The starting design is a nanobody that sits side-on against a cyclic-phosphate processing Receiver domain-containing protein from an unclassified Caudoviricetes phage, using its framework as well as its CDR loops. All structures and outcomes here come from a structural model, so they are plausible predictions that no experiment has checked.

Target sequence: MKIWVDDERPMPWTDGIRDITRIHATTSEEAIQWLEAWRRNNAQRDRPLGYMVDEVSLDHDLGGDDTGMKVLDWMIEHEVWPQELTIHTSNPPARKQMLAAANAEAPEWVNISVIYDHLKKEDSE

Starting nanobody sequence: EVQLVESGGGLVQAGGSLGLSCSASGLTLSDYITGWYRQAPGKQREFVARILDEDFSIYADTVKGRFTISRDNAKNTVYLQMNSLKPEDTAVYYCSSQDYDLRHYWGQGTLVTVSS

In silico complex, binder last:
């Protein structure tokens, strides 16, 4: 499962495969609810390992007072982590803050990276 | 042409129940993340519930425990069962289906009015 958290920009995972588990969340509440549903599903299944969250990719500015930092804070508090955490905001102060928090709190097995959101947009022109 | 058609809206008293349906044509709902949004007068549209599959659905905090989303693949239809309705649930309810390439399909909306 891959979660793209951004109020405007499209998901970057465009390999021509239809994959319903590639989720676009436009608010922190929606993103948190997907992560909570994954945790609940994983805890209630007979299988020792539930579905893994492969990637969570966070913008910071989600409109109004809403931010991707709220998603990161929830992940830290509840100890819910993807295999890969990507920060894709174009807001430099927010990117530094989120990266610092993630590096300080994430388990060592979490791959943390920073990308700009324009990689696919530049290719499509 | 893709069409999403909501039905089941109406007037209901507080504490009552109402079931909404969203029938799809031109797409197979099991290939999409489908959900419900609502917009009250003078407010921004808000997320209500979304379904990925039978065992994997999400709800807004304001409706958790009262609303249930479900899907019938044979009928290509998504449902929203609304229980313990409150006046603040009054809104136009929209069905929406998200494509993997970020196209959002929207229905026309169905009005739900909850009276005290």
């Amino acid at each position: 499962m891959k979660i793209w958290v951004d109020d405007e920009r499209p998901m970057p995972w465009t390999d021509g495969i239809r994959d319903i588990t590639r989720i676009h969340a436009t608010t922190s509440e929606e993103a948190i609810q997907w992560l909570e549903a994954w945790r609940r599903n994983n805890a209630q299944r007979d299988r020792p390992l539930g579905y893994m969250v492969d990637e969570v990719s966070l913008d910071h500015d989600l409109g109004g007072d809403d931010t991707g930092m709220k998603v990161l804070d929830w992940m830290i508090e509840h100890e819910v982590w993807p295999q890969e955490l990507t920060i894709h905001t174009s807001n430099p102060p927010a990117r530094k803050q989120m990266l610092a928090a993630a590096n300080a709190e994430a388990p060592e097995w979490v791959n943390i990276s920073v990308i700009y959101d324009h990689l696919k947009k530049e290719d499509s022109e | 042409e893709v069409q999403l058609v909501e039905s089941g809206g109406g007037l209901v008293q507080a504490g009552g129940s109402l079931g909404l349906s969203c029938s799809a044509s031109g797409l197979t709902l099991s290939d999409y993340i489908t959900g419900w949004y609502r917009q009250a007068p003078g407010k921004q549209r808000e997320f209500v519930a979304r379904i990925l599959d039978e065992d994997f659905s999400i709800y807004a905090d304001t409706v958790k425990g009262r609303f249930t989303i479900s899907r019938d693949n044979a009928k290509n239809t998504v449902y929203l069962q609304m229980n313990s309705l409150k006046p603040e649930d009054t809104a136009v309810y929209y069905c929406s289906s998200q494509d993997y390439d970020l196209r959002h399909y929207w229905g026309q909306g169905t009005l739900v009015t909850v009276s005290s």

Numbering runs sequentially along each chain, with no antibody scheme. The nanobody's Ile33, Arg50, Leu52, Phe56 and Ile58 gather around Trp34 on a target helix, while its framework Phe47 lies against Glu30 and Gln33 of that helix. In CDR3, Gln98 rests on the target's strand residue His24, and Leu102 on Pro10, Met11 and His24. The nanobody's Tyr32 and Tyr100 both meet Arg18 in a target loop.

The first round, Y32E+L52R+H104R, makes the modelled interaction much stronger. In CDR1, Glu32 turns the tyrosine's hydrogen bond with target Arg18 into a salt bridge. In CDR2, Arg52 stays against target Trp34 but gives up the leucine's contacts with Ile20 and Thr21. In CDR3, Arg104 grazes target His24 and Thr26, where the histidine had no steady partner. Nearby, the nanobody's Tyr100 gains contact with target Thr14 and the Asp19 backbone. The new charge pair is an attractive explanation, but the three mutations share the credit, and together they become the baseline.

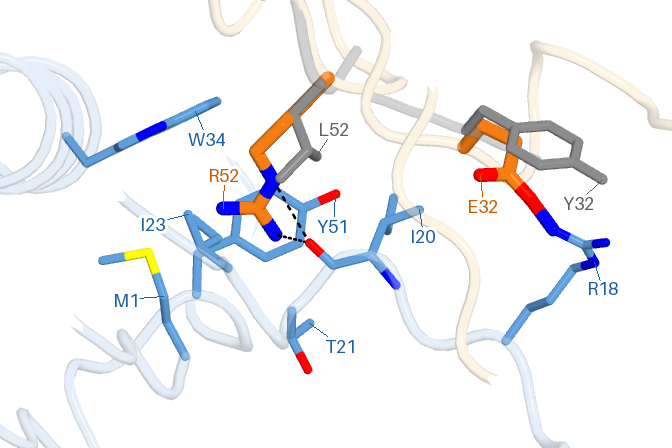
L52R and Y32E near target Arg18, Ile20, Thr21 and Trp34, with old side chains in gray, new ones in orange and target residues in blue. The close-ups each come from a single predicted structure, whose polar contacts are dashed; the description keeps to bonds found in a majority of the models.

E32L+Y59R+L102I is a far poorer predicted binder. Leu32 cannot pair with target Arg18 and only brushes Ile20, leaving the nanobody's Asp31 to take up the salt bridge. Arg59 in CDR2 is as marginal against target Gln33 as the tyrosine was. Ile102 adds target Met11 and Thr14 to the existing Pro10 contact, but the nanobody's Gln98 and Tyr100 lose their respective contacts with those residues. Removing the acid at 32 may be the main cost, though it is not tested alone.

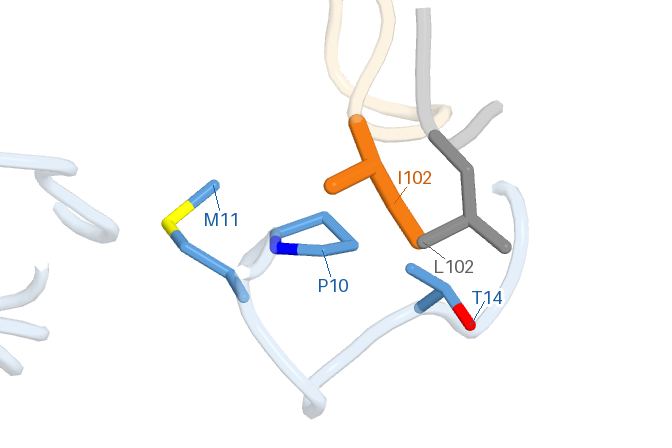
L102I beside target Pro10, Met11 and Thr14.

With L102M alone, predicted binding is essentially unchanged. Methionine lies against target Pro10 just as leucine does, suggesting that this loop accepts either hydrophobic chain. The baseline keeps leucine.

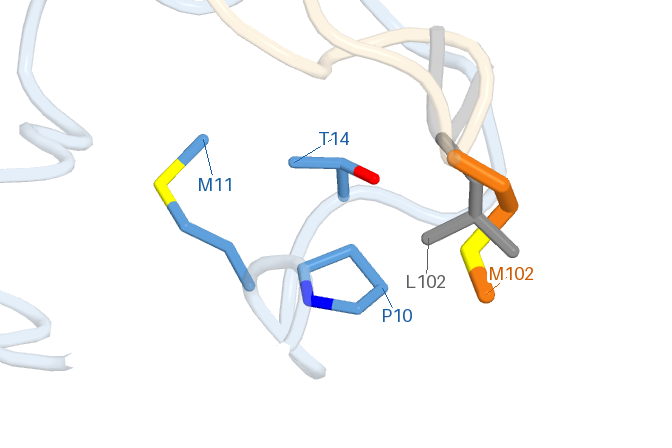
L102M beside target Pro10, Met11 and Thr14.

L27F+Y100G is predicted to weaken binding. In CDR1, Phe27 loses the leucine's faint contact with target Arg18. The bigger change is in CDR3, where Tyr100 lay along target Thr14, Ile17, Arg18 and Asp19 and hydrogen-bonded to the backbone of Asp19 and Ile20. Glycine retains only a main-chain bond to Thr14, so the missing ring and hydroxyl probably account for the loss.

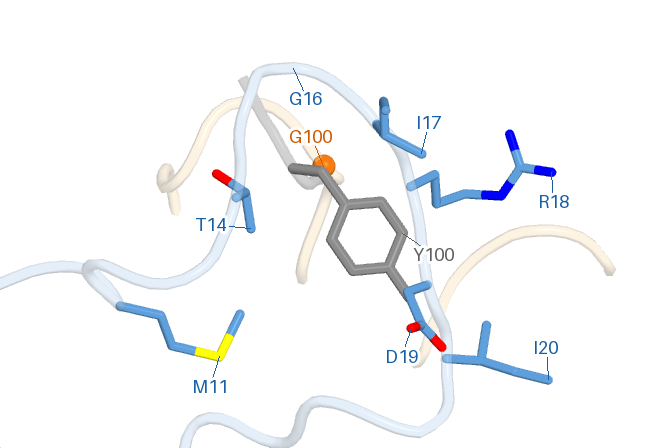
Y100G against the target loop that includes Thr14, Ile17, Arg18, Asp19 and Ile20.

Under D31S, the modelled interaction gets much weaker, and the nanobody no longer settles in a reliable position. Asp31 in CDR1 only skims target Arg18 and Ile20, so its contacts do not explain so large an effect. Its charge may help attract the arginine, or it may support the shape of its own loop.

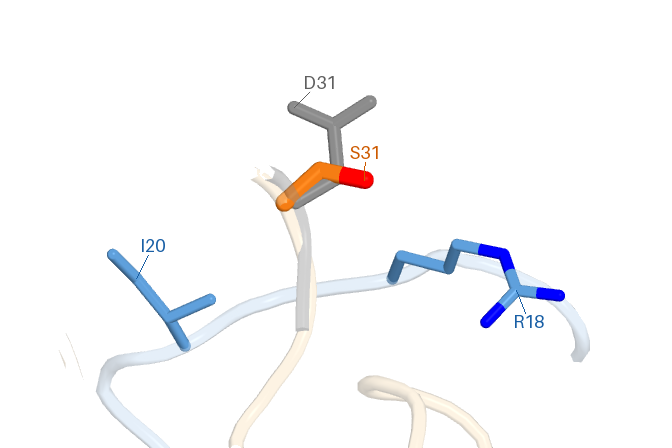
D31S near target Arg18 and Ile20, with the variant laid onto the baseline pose.

S57Q+I58Y also gives a much poorer predicted binder, with no dependable placement. Of these CDR2 residues, Ser57 is peripheral, just reaching target Arg40, whereas Ile58 fits against Gln33 and Trp34. A tyrosine ring may be too bulky for that spot on the helix, although the glutamine could contribute too.

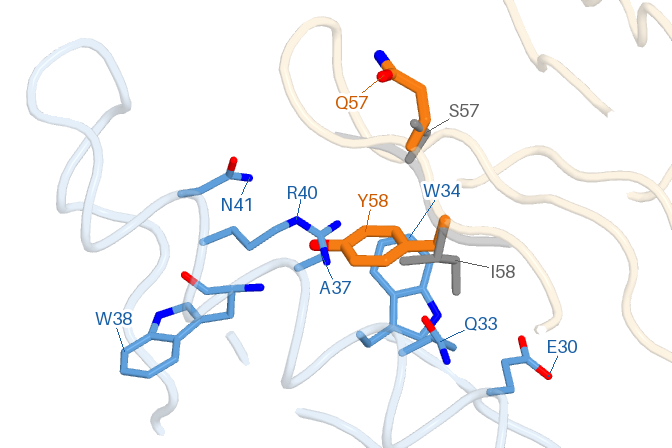
I58Y and S57Q near target Gln33, Trp34 and Arg40, overlaid on the baseline pose.

R52D+Y59L+R104K is predicted to weaken binding sharply, and the model cannot place the variant with confidence. Aspartate reverses the charge at 52 and lacks the long chain that arginine lays against target Trp34. The other two mutations alter only glancing contacts, Tyr59 with target Gln33 and Arg104 with His24 and Thr26, which makes position 52 the likeliest cause.

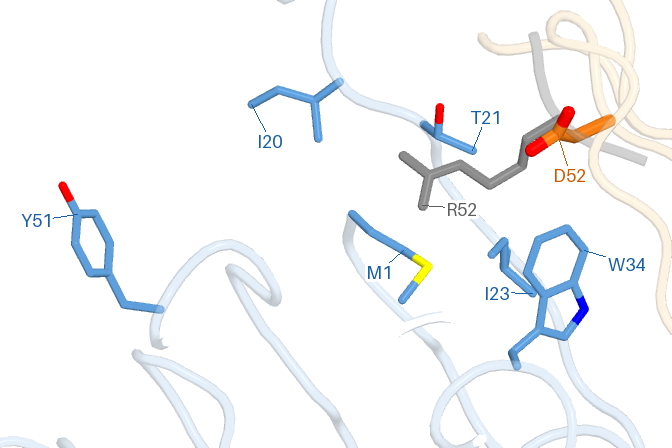
R52D near target Ile20, Thr21 and Trp34.

The modelled interaction is again much weaker with E54L+Q98T+D101Q, which has no well-defined pose. Glu54 in CDR2 has no steady partner, and Asp101 in CDR3 only borders target Thr14 and Gly16. Gln98, however, rests on target Met11 and Ile23 and hydrogen-bonds to the strand backbone at Arg22 and His24. Threonine is probably too short to do the same, but the loss of two acids could matter as well.

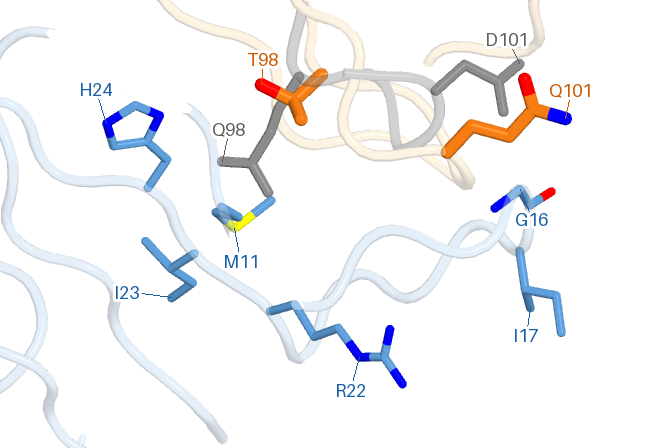
Q98T and D101Q near target Met11, Gly16, Arg22, Ile23 and His24, overlaid on the baseline pose.

R52Y on its own makes a far poorer predicted binder, leaving the docking uncertain. An aromatic ring might seem a natural partner for target Trp34, but leucine and arginine, which both sit there in the model, are more flexible. The rigid ring may not fit, and the positive charge is lost too.

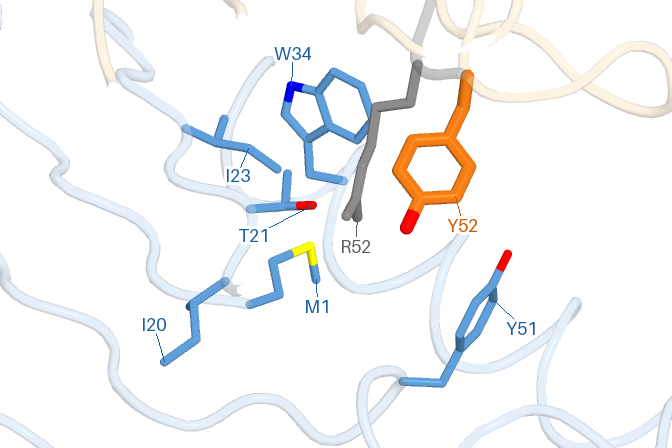
R52Y near target Ile20, Thr21 and Trp34.

For E32A+S57T+Y59E, predicted binding weakens greatly and no clear pose emerges. Alanine removes the acid that pairs with target Arg18, while positions 57 and 59 had only slight contact with Arg40 and Gln33. This again suggests that Glu32 matters, though Tyr59 is replaced both times it is lost.

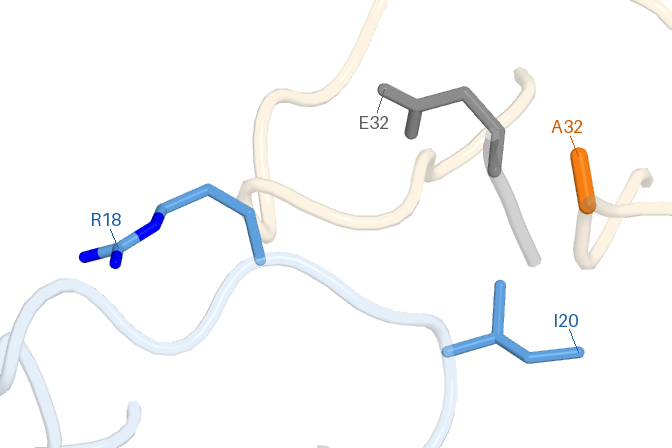
E32A beside target Arg18 and Ile20.

D53E leaves the modelled interaction about as strong as before. Asp53 in CDR2 rests on target Ile20, whereas the longer glutamate only brushes Ile20 and target Arg45. The charge is preserved and no salt bridge appears, and the baseline keeps aspartate.

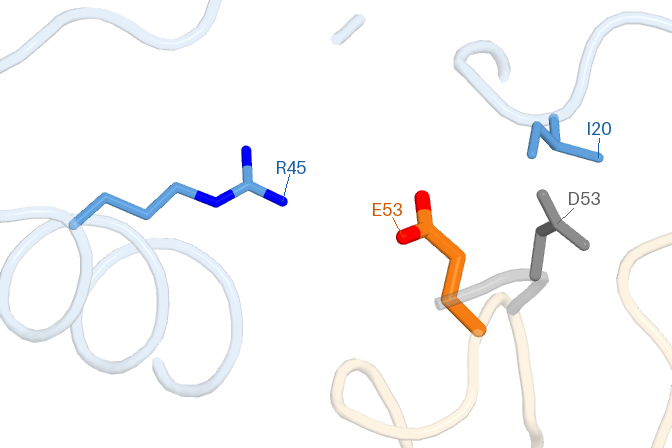
D53E between target Ile20 and Arg45.

R52V+Y59S is predicted to weaken binding greatly, with no trustworthy pose. Short, branched valine may fail to cover target Trp34 as arginine does. Serine also removes the ring at 59, which hardly reaches target Gln33 but could help support CDR2.

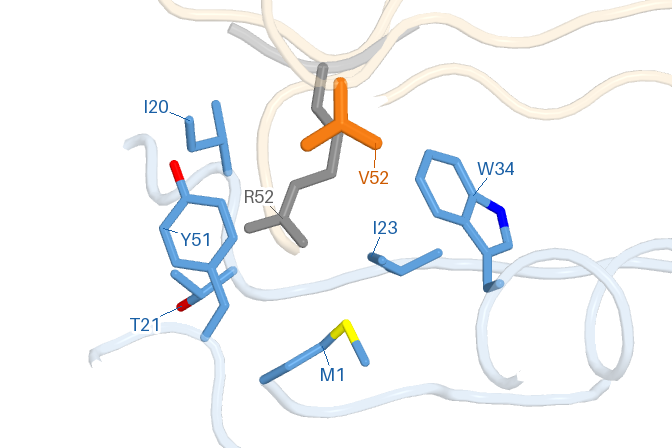
R52V near target Ile20, Thr21 and Trp34, overlaid on the baseline pose.

With D101S, the modelled interaction gets much weaker. Asp101 is only at the fringe of target Thr14 and Gly16, and serine makes no steady contact. The larger changes are elsewhere: the nanobody's Glu32 cedes its salt bridge with target Arg18 to Asp31, and its Ile33 and Phe47 lose target Ile20 and Glu29, respectively. Asp101 may therefore act indirectly, by holding CDR3 in a shape that seats the rest of the interface.

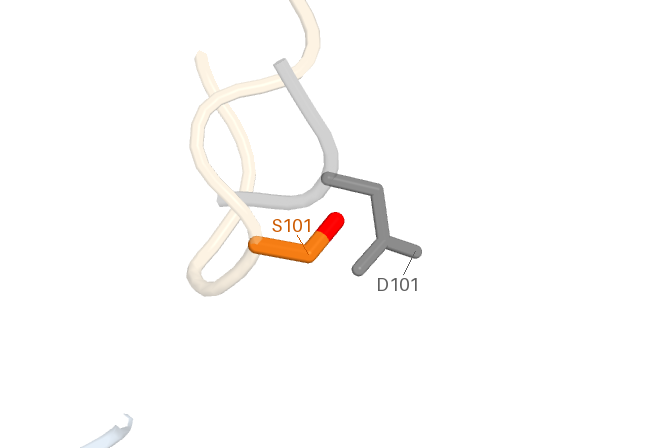
D101S with the baseline nanobody laid onto the new pose, and no target residue close enough to be drawn.

F56Q+Y59T+Q98L yields a much poorer predicted binder that the model cannot dock reliably. Glutamine replaces the CDR2 ring that lay on target Ala37, Trp38 and Asn41, and threonine alters the light contact with Gln33. Leucine at 98 has no amide to offer the target backbone at Arg22 and His24. Either the lost ring or the lost amide could be responsible.

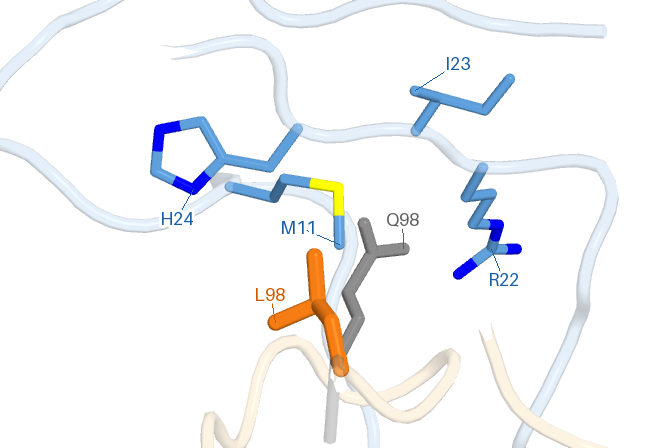
Q98L near target Met11, Arg22, Ile23 and His24, overlaid on the baseline pose.

I58Q+Q98R is likewise predicted to weaken binding severely, and its placement is unresolved. Gln58 puts a polar group where isoleucine met target Gln33 and Trp34. Arginine at 98 can donate hydrogen bonds to the target strand, but it is longer than glutamine and cannot accept them. The two effects cannot be separated.

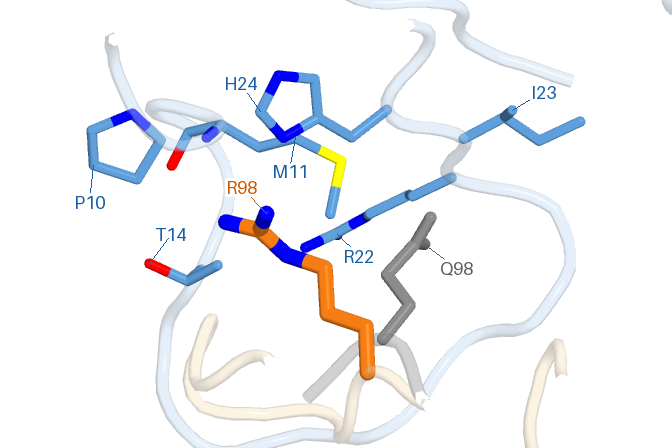
Q98R near target Met11, Arg22, Ile23 and His24, overlaid on the baseline pose.

R50S makes the modelled interaction stronger. Arg50 in CDR2 looked valuable, with a salt bridge to target Glu30, a hydrogen bond to the His24 backbone and packing against Glu30 and Trp34. Serine merely brushes those last two, and the nanobody's Tyr100 shifts its hydrogen bond from the backbone of target Asp19 to that of Gly16. The contacts do not explain the gain; perhaps the large, charged arginine costs more to bury than its bonds repay. Ser50 joins the baseline.

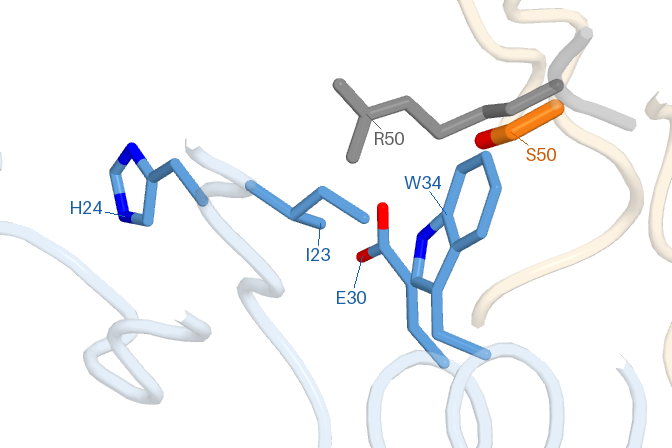
R50S near target Ile23, His24, Glu30 and Trp34.

F56Y+L102M gives a better predicted binder and is carried forward. Phe56 lay on target Trp34 and Ala37. Tyr56 keeps Ala37, extends to the target loop at Arg45, Pro48 and Leu49, and hydrogen-bonds to Asn42, presumably through its new hydroxyl. The nanobody's Arg52 now also bonds to the backbone of target Arg47 and Pro48. Met102 moves to target Met11 and Thr14 from Trp13, where leucine sat in the Ser50 baseline. L102M alone was neutral earlier, which points to the tyrosine, although that test still had Arg50.

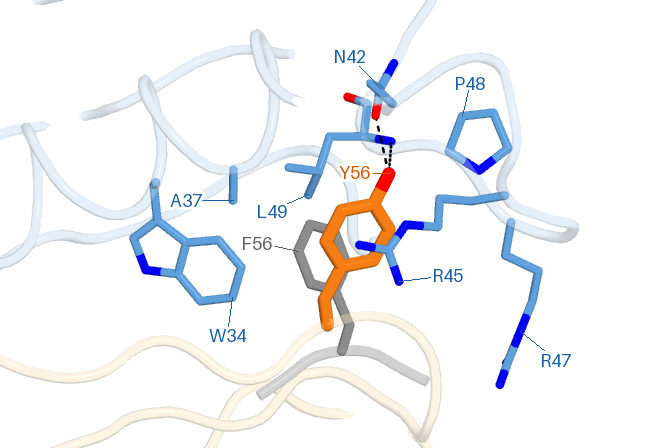
F56Y among target Trp34, Ala37, Asn42, Arg45, Pro48 and Leu49.

The best design overall is thus Y32E+R50S+L52R+F56Y+L102M+H104R, a far better predicted binder than the start, with a confidently modelled interface.

Final nanobody sequence: EVQLVESGGGLVQAGGSLGLSCSASGLTLSDEITGWYRQAPGKQREFVASIRDEDYSIYADTVKGRFTISRDNAKNTVYLQMNSLKPEDTAVYYCSSQDYDMRRYWGQGTLVTVSS

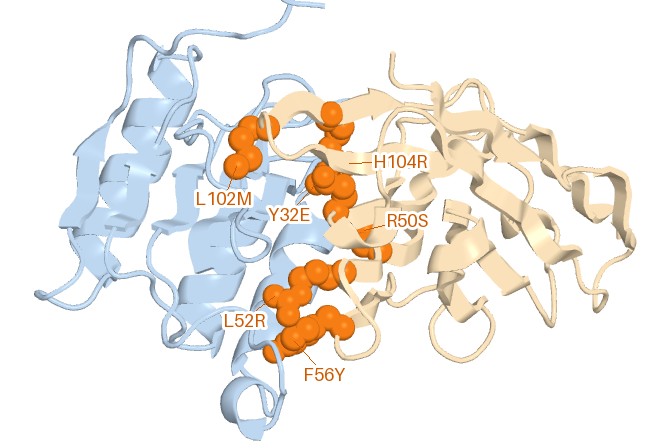
The whole final complex, with the target in pale blue, the nanobody in pale orange and the side chains that differ from the start as orange spheres.

The predictions favor a binder that surrounds target Trp34 with hydrophobic Ile33 and Ile58, a small residue at 50, and a long arginine at 52 that also reaches the target backbone at Arg47 and Pro48. Tyrosine suits 56, between that loop and the helix. Target Arg18 appears to want an acid at 32 and the ring of Tyr100. Along the target strand, the favored design offers the Gln98 amide to the backbone and Arg104 to His24, with a flexible hydrophobic chain at 102 against the neighboring loop. Its framework contributes too, through Tyr37 and Phe47 on the helix and Gln44 on the backbone of target Gly63 to Asp65, though these positions are untested.

The predictions argue against serine in place of Asp31 or Asp101, despite how little either touches the target, against tyrosine at 52, and against keeping Arg50 for its salt bridge. Short side chains at 52 and replacements for Ile58, Tyr59, Gln98 or Tyr100 also look risky, although that evidence comes only from combined mutations.